Mutating a minibinder against human Mucin-6

Target, human Mucin-6 (MUC6): GHCSLEGGSFVTTFDARPYRFHGTCTYILLQSPQLPEDGALMAVYDKSGVSHSETSLVAVVYLSRQDKIVISQDEVVTNNGEAKWLPYKTRNITVFRQTSTHLQMATSFGLELVVQLRPIFQAYVTVGPQFRGQTRGLCGNFNGDTTDDFTTSMGIAEGTASLFVDSWRAGNCPAALERETDPCS

Starting binder: DIREEVKKLLEEARKLIEEAKKAGDLEAVRLLFEAVWTLFEALKTGDPEKISEALLKVSEALIEAAEKLGDPEAVEKLLEAQELLRKALEENNPELIKEAIKLIKEAAELLG

Predicted complex (target, then binder):
Amino acid sequence: GHCSLEGGSFVTTFDARPYRFHGTCTYILLQSPQLPEDGALMAVYDKSGVSHSETSLVAVVYLSRQDKIVISQDEVVTNNGEAKWLPYKTRNITVFRQTSTHLQMATSFGLELVVQLRPIFQAYVTVGPQFRGQTRGLCGNFNGDTTDDFTTSMGIAEGTASLFVDSWRAGNCPAALERETDPCS
Amino acid sequence: DIREEVKKLLEEARKLIEEAKKAGDLEAVRLLFEAVWTLFEALKTGDPEKISEALLKVSEALIEAAEKLGDPEAVEKLLEAQELLRKALEENNPELIKEAIKLIKEAAELLG
């Protein structure tokens, strides 16, 4: 399964459902019982310098009971707040520089993250087949059916991306949310 | 009966999720989202064993929050609830599940 976070807050789910949103928050990208130690992948979005209503990805966070790995657009990788030299290994996770512009987080539990640092900060999530039907968050539920990919954090399938994305906010976000209009969309 | 008590617990969990967001506590938000999802899925099955397992996960999430806040009364209630849930799983006793839910709700109210 493949999920992508590209450009001006464009997301393509594990079931290939594309959508766009405008938000400045930390969001739950992926949770699954297949992630050890209650792991979650999170995406951090902030206002872009191009348009006042546009937002873009600025960091990806892997958070579990043992680790808080942050890969940010400033090209620094931290775990639990401490900067790490690459390649960086834990028991189950390796973070390394794939190319001069790409970092990769490989895991023993079927999650793979590739982060493009330049020219635009983007992220690509790959999960193994054991995750099928067992994911939730902005990357959808990976069940082969796009009609319920917009399932909220309270288990409700929505028809609009904005309500779905809003339900997956995990941070203290300003009241000005993804419903602000973007004249370019 | 158990279904209605779980619904009341889910409302308390929803309030705690919003409080954790306001506090910037990503750890708490992550654990609460996973616990709520697990509990919703368990309710769909109607299976007391799955409901008990989900409530154990809710209790774990709330213990993490209670320890950060330094609320030993909430921690004690949650540990007691976990013991009741483990016993309910061993004995197939749904009354122990109901009692555990009450303790979890009381702990959630202390934390909110």

Every structure here is predicted, and every outcome comes from comparing computed interfaces, not from measurement.

What does p.Phe33Arg do, given that Phe33 in binder helix 2 rests against target Ile28, Ser153 and Trp168?

Prediction: The mutation is computed to be unfavorable and is dropped. The binder can no longer be placed reliably, probably because this largely nonpolar patch suits a ring better than a charge.

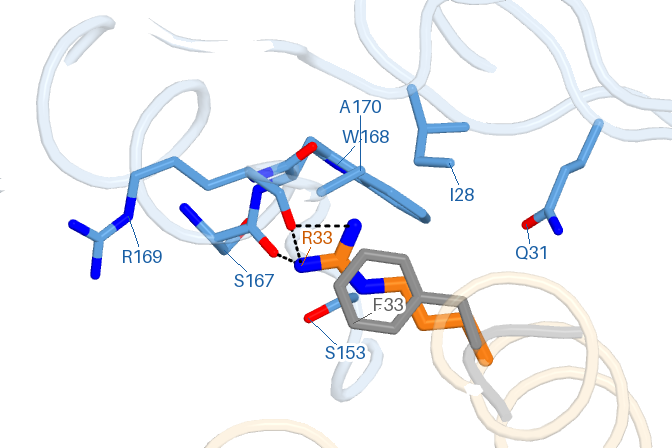
p.Phe33Arg near target Ile28, Ser153 and Trp168, with the old side chain gray, the new one orange and target residues blue. Dashes in these pictures mark polar contacts in a single prediction; the text counts only contacts that most of the models share.

What about p.Glu27Arg/p.Phe40Ile, in helix 2, where Glu27 touches target Leu63 and Phe40 touches target Met154?

Prediction: This pair is computed to be strongly favorable and becomes the reference, the design that is mutated and compared against next. Arg27 lies against target Leu63 and Arg65, while Ile40 keeps the Met154 contact. Better packing at either site may contribute, but neither mutation is tested alone.

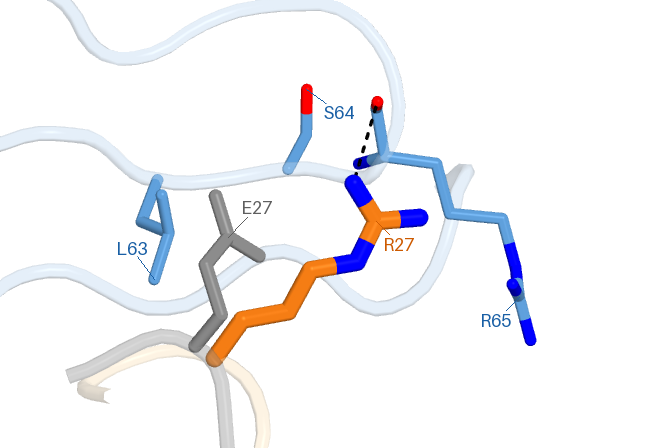
p.Glu27Arg beside target Leu63, Ser64 and Arg65.

How does p.Arg27Glu/p.Glu41Leu fare, when Arg27 meets target Leu63 and Arg65, and Glu41, also in helix 2, forms a salt bridge with target Arg136?

Prediction: The reference stays, as the step is computed to be unfavorable. Glu27 retains only Leu63, and Leu41 makes no lasting target contact. The lost salt bridge is a plausible cost, though position 27 may share the blame.

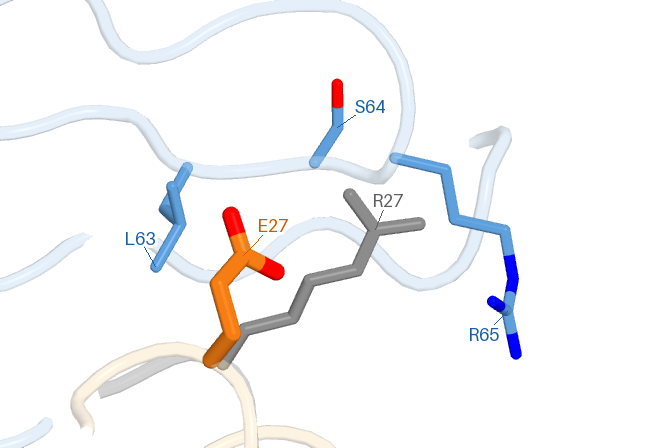
p.Arg27Glu with target Leu63, Ser64 and Arg65.

In binder helix 1, Lys21 lies along target Arg169 and Ala170, hydrogen bonding to the Arg169 backbone, and Lys22 grazes target Asn172. What follows from p.Lys21Tyr/p.Lys22His?

Prediction: Computed to be strongly unfavorable, the pair is discarded. No dependable binding geometry emerges. Perhaps rings cannot follow this target loop as flexible lysines do.

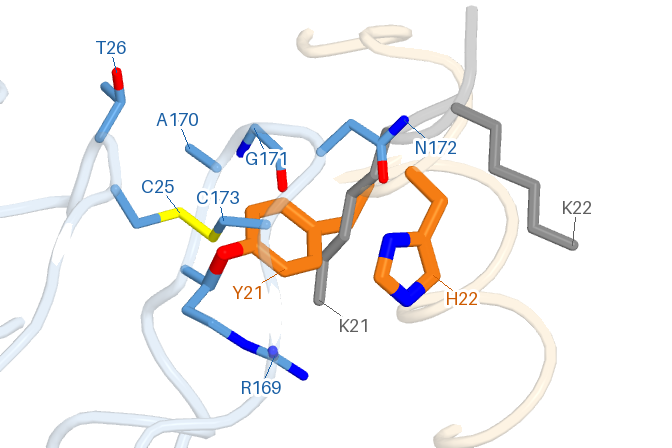
p.Lys21Tyr/p.Lys22His near target Arg169, Ala170 and Asn172.

What comes of p.Arg27Glu/p.Glu34Thr, where Arg27 contacts target Leu63 and Arg65, and Glu34 in helix 2 sits near the like-charged target Asp38?

Prediction: The effect is computed to be about neutral, so the reference stands. Thr34 hydrogen bonds to target Gln31, while Glu27 loses the Arg65 contact. Relief of repulsion at position 34 may offset a loss at 27.

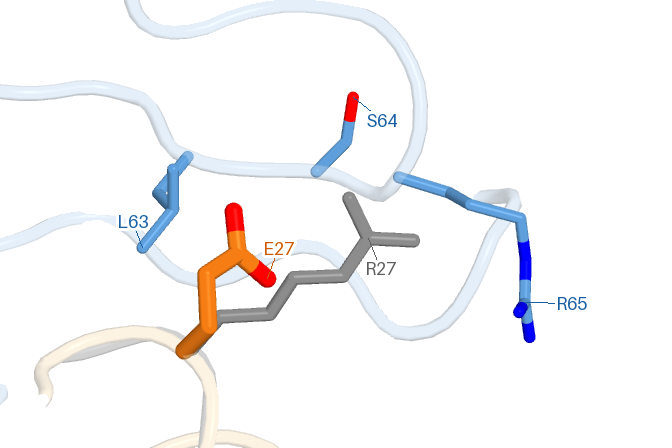
p.Arg27Glu facing target Leu63, Ser64 and Arg65.

Binder Lys21 bonds to the target Arg169 backbone, Arg30 in helix 2 bonds to the backbone of target Asp38 and Gly39, and Ile40 touches target Met154. What does p.Lys21Leu/p.Arg30Phe/p.Ile40Leu do?

Prediction: This step is computed to be strongly unfavorable and is set aside, with the binder's placement uncertain. Leucine and phenylalanine side chains cannot donate hydrogen bonds, a likely cost, although the three effects cannot be separated.

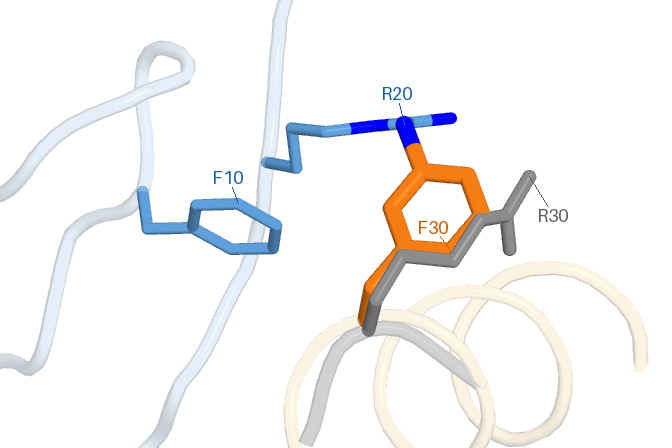
p.Arg30Phe, with the old binder overlaid on the new pose and target Phe10 and Arg20 drawn.

And p.Leu10Ile/p.Arg27Thr/p.Glu34Gln/p.Val58Leu? Leu10 in helix 1 and Val58 in helix 3 lack stable target contacts, Arg27 meets target Leu63 and Arg65, and Glu34 lies near target Asp38.

Prediction: Together they are computed to be slightly favorable, and all four enter the reference. The new contacts are faint: Ile10 with target Met154, Thr27 with target Leu63, and Gln34 with target Gln31 and Asp38. Leu58 stays off the interface. Removing a negative charge beside Asp38 may help, as may a new contact between binder Trp37 and target Gln31.

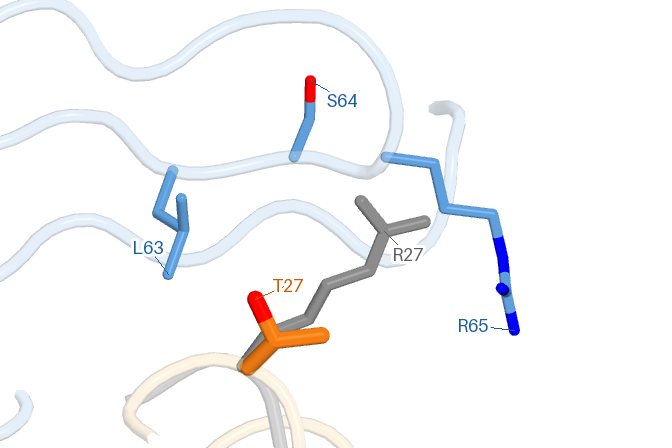
p.Arg27Thr beside target Leu63, Ser64 and Arg65.

What happens with p.Leu26Ile/p.Trp37Gln, in helix 2, where Leu26 nestles against target Met42, Leu63 and Ala170, and Trp37 spans target Gln31 to Pro33 and Gln134 to Arg136?

Prediction: The pair is computed to be unfavorable and is not kept. Ile26 loses Leu63. Gln37 hydrogen bonds to target Arg136 and the Ser153 backbone but gives up most of the tryptophan's contacts. The new bonds seem not to repay the packing lost at both sites.

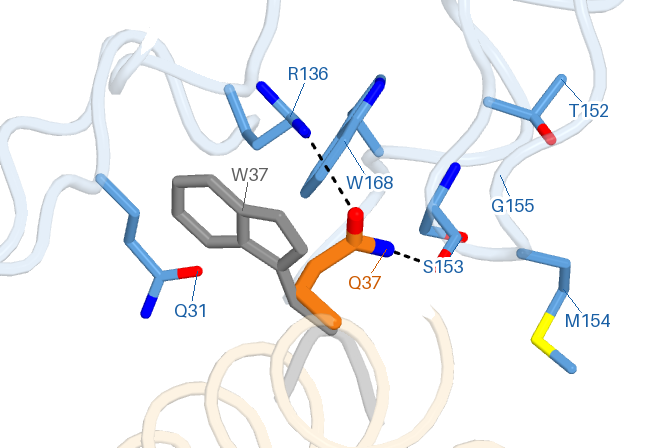
p.Trp37Gln among target Gln31, Arg136 and Ser153.

How about p.Lys21Ser/p.Trp37Gln? Lys21 bonds to the target Arg169 backbone and touches Ala170 and Gly171, while Trp37 covers the target loops around Pro33 and Arg136.

Prediction: The result is computed to be strongly unfavorable, leaving the reference in place. No trustworthy pose is found. Serine is probably too short to replace the lysine, so two separate anchors may weaken at once.

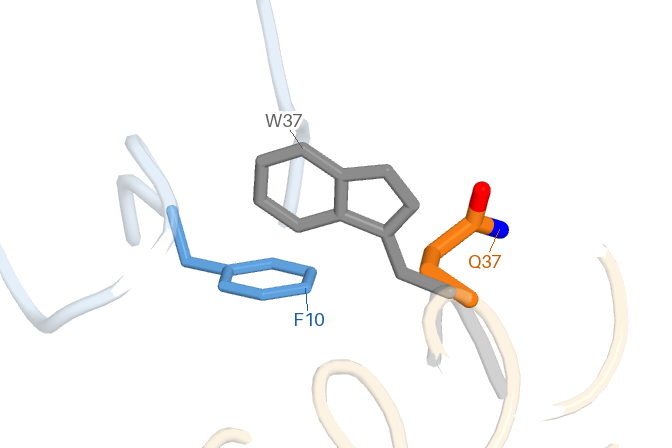
p.Trp37Gln, with the old binder overlaid on the new pose and target Phe10 drawn.

What does p.Arg14Met/p.Thr27Gln bring, when Arg14 in helix 1 leans on target Met154 and Thr27 only brushes target Leu63?

Prediction: It is computed to be slightly favorable, giving a new reference. Met14 keeps the Met154 contact, and binder Ile10 now settles there too. Gln27 rests on target Leu63 and hydrogen bonds to the Ser64 backbone. Both glutamine's longer reach and a more nonpolar setting for Met154 could contribute.

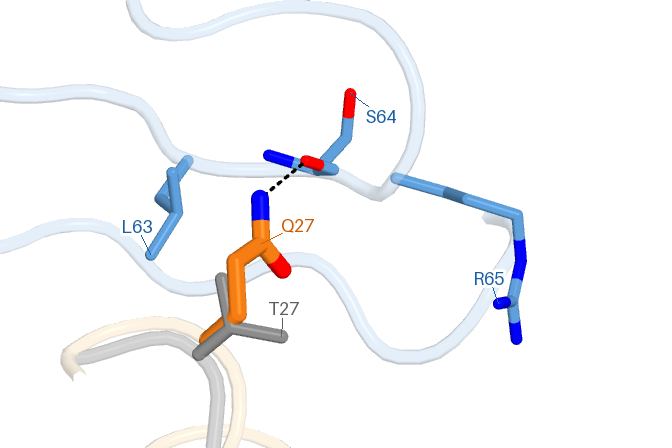
p.Thr27Gln with target Leu63, Ser64 and Arg65.

What is the effect of p.Ala13Ser, at a helix 1 position without a persistent target contact?

Prediction: The mutation is computed to be about neutral and is not adopted. Ser13 does not engage the target either, which probably explains the indifference.

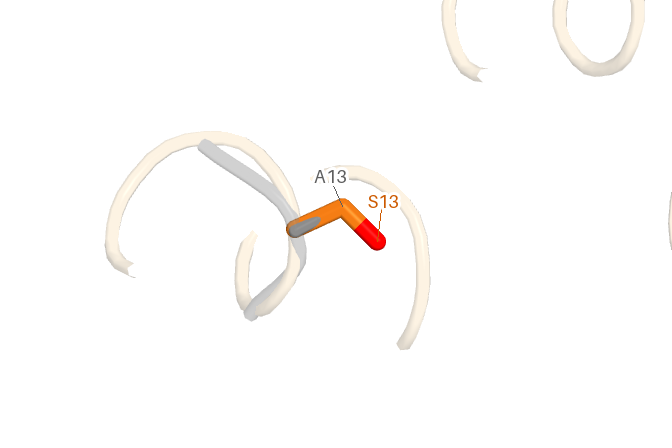
p.Ala13Ser, with no target residue close enough to draw.

How does p.Met14Arg/p.Glu18Leu compare, with Met14 against target Met154 and Glu18, also in helix 1, lacking a regular target partner?

Prediction: The reference holds, since this too is computed to be roughly neutral. Arg14 still contacts Met154, binder Val36 joins it, and Leu18 finds no partner. Arginine's aliphatic stem may serve much as methionine does.

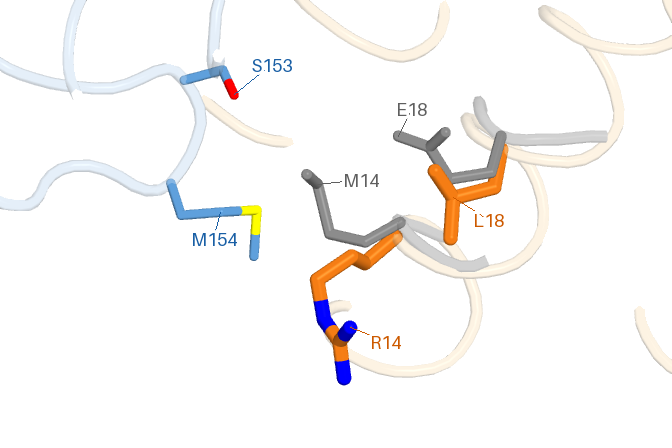
p.Met14Arg/p.Glu18Leu with target Ser153 and Met154.

What of p.Met14Arg/p.Ala65Val/p.Leu69Arg, which changes that same neighbor of target Met154 and two helix 3 residues outside the interface?

Prediction: Computed to be essentially neutral, these mutations are left behind. Arg14 again touches Met154. Binder Lys21 gains a backbone hydrogen bond with target Asn172, while binder Ile10 and Leu26 loosen from target Met154 and Leu63, respectively. Small gains and losses may cancel.

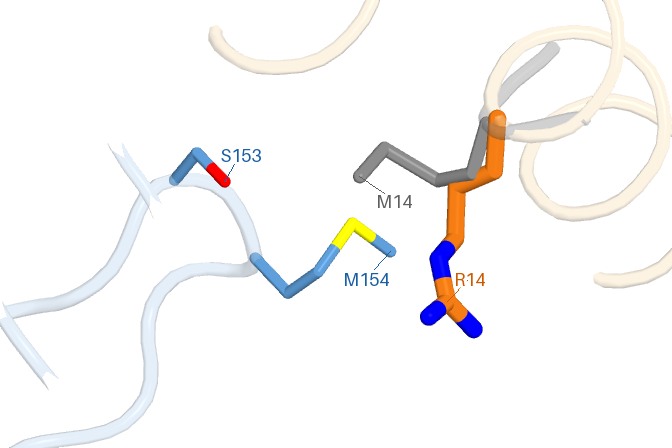
p.Met14Arg beside target Ser153 and Met154.

What does p.Gln27Trp do, where Gln27 touches target Leu63 and bonds to the Ser64 backbone?

Prediction: Tryptophan is computed to be unfavorable here, so Gln27 stays. Trp27 spreads over target Asp38, Leu63, Ser64 and Arg65, but the Ser64 hydrogen bond disappears, as do those from binder Arg30 to target Gln31 and Glu37. The bulky ring appears to disturb these bonds more than its extra contact repays.

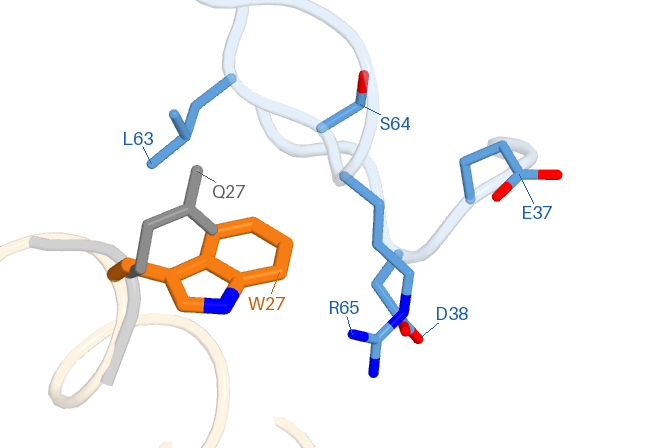
p.Gln27Trp among target Asp38, Leu63, Ser64 and Arg65.

The best design carries p.Leu10Ile/p.Arg14Met/p.Glu27Gln/p.Glu34Gln/p.Phe40Ile/p.Val58Leu. Its interface is confidently modelled and is computed to be far more favorable than the starting one.

Final binder: DIREEVKKLIEEAMKLIEEAKKAGDLQAVRLLFQAVWTLIEALKTGDPEKISEALLKLSEALIEAAEKLGDPEAVEKLLEAQELLRKALEENNPELIKEAIKLIKEAAELLG

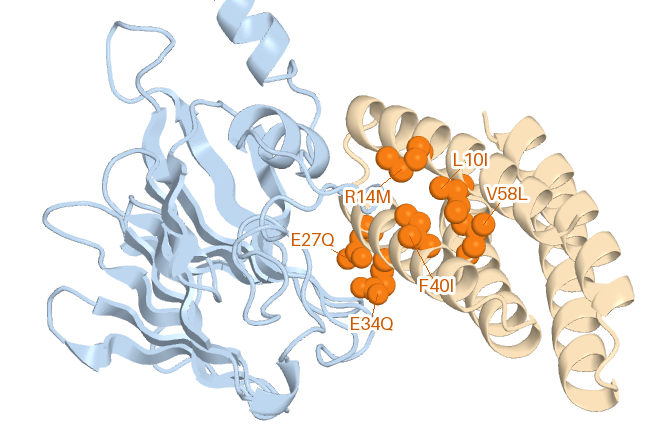
The final complex, with the target pale blue, the binder pale orange and side chains that differ from the start as orange spheres.

Against this target, the predictions favor a nonpolar face on binder helix 2: Leu26 on target Met42, Leu63 and Ala170, Phe33 on target Ile28 and Trp168, and Trp37 across the target loops bearing Pro33 and Arg136. Binder Ile10, Met14 and Ile40 surround target Met154, though arginine also seems acceptable at 14.

Around that face, they favor long hydrogen bond donors that reach the target backbone, namely binder Lys21, Gln27 and Arg30, and perhaps an uncharged polar residue at 34. Binder Glu41, Lys57 and Glu64 supply opposite charges for target Arg136, Asp38 and Arg65, respectively. The predictions argue most directly against arginine at 33 and tryptophan at 27. Replacing binder Lys21, Leu26, Arg30, Trp37 or Glu41 also looks risky, although that evidence comes only from combined mutations.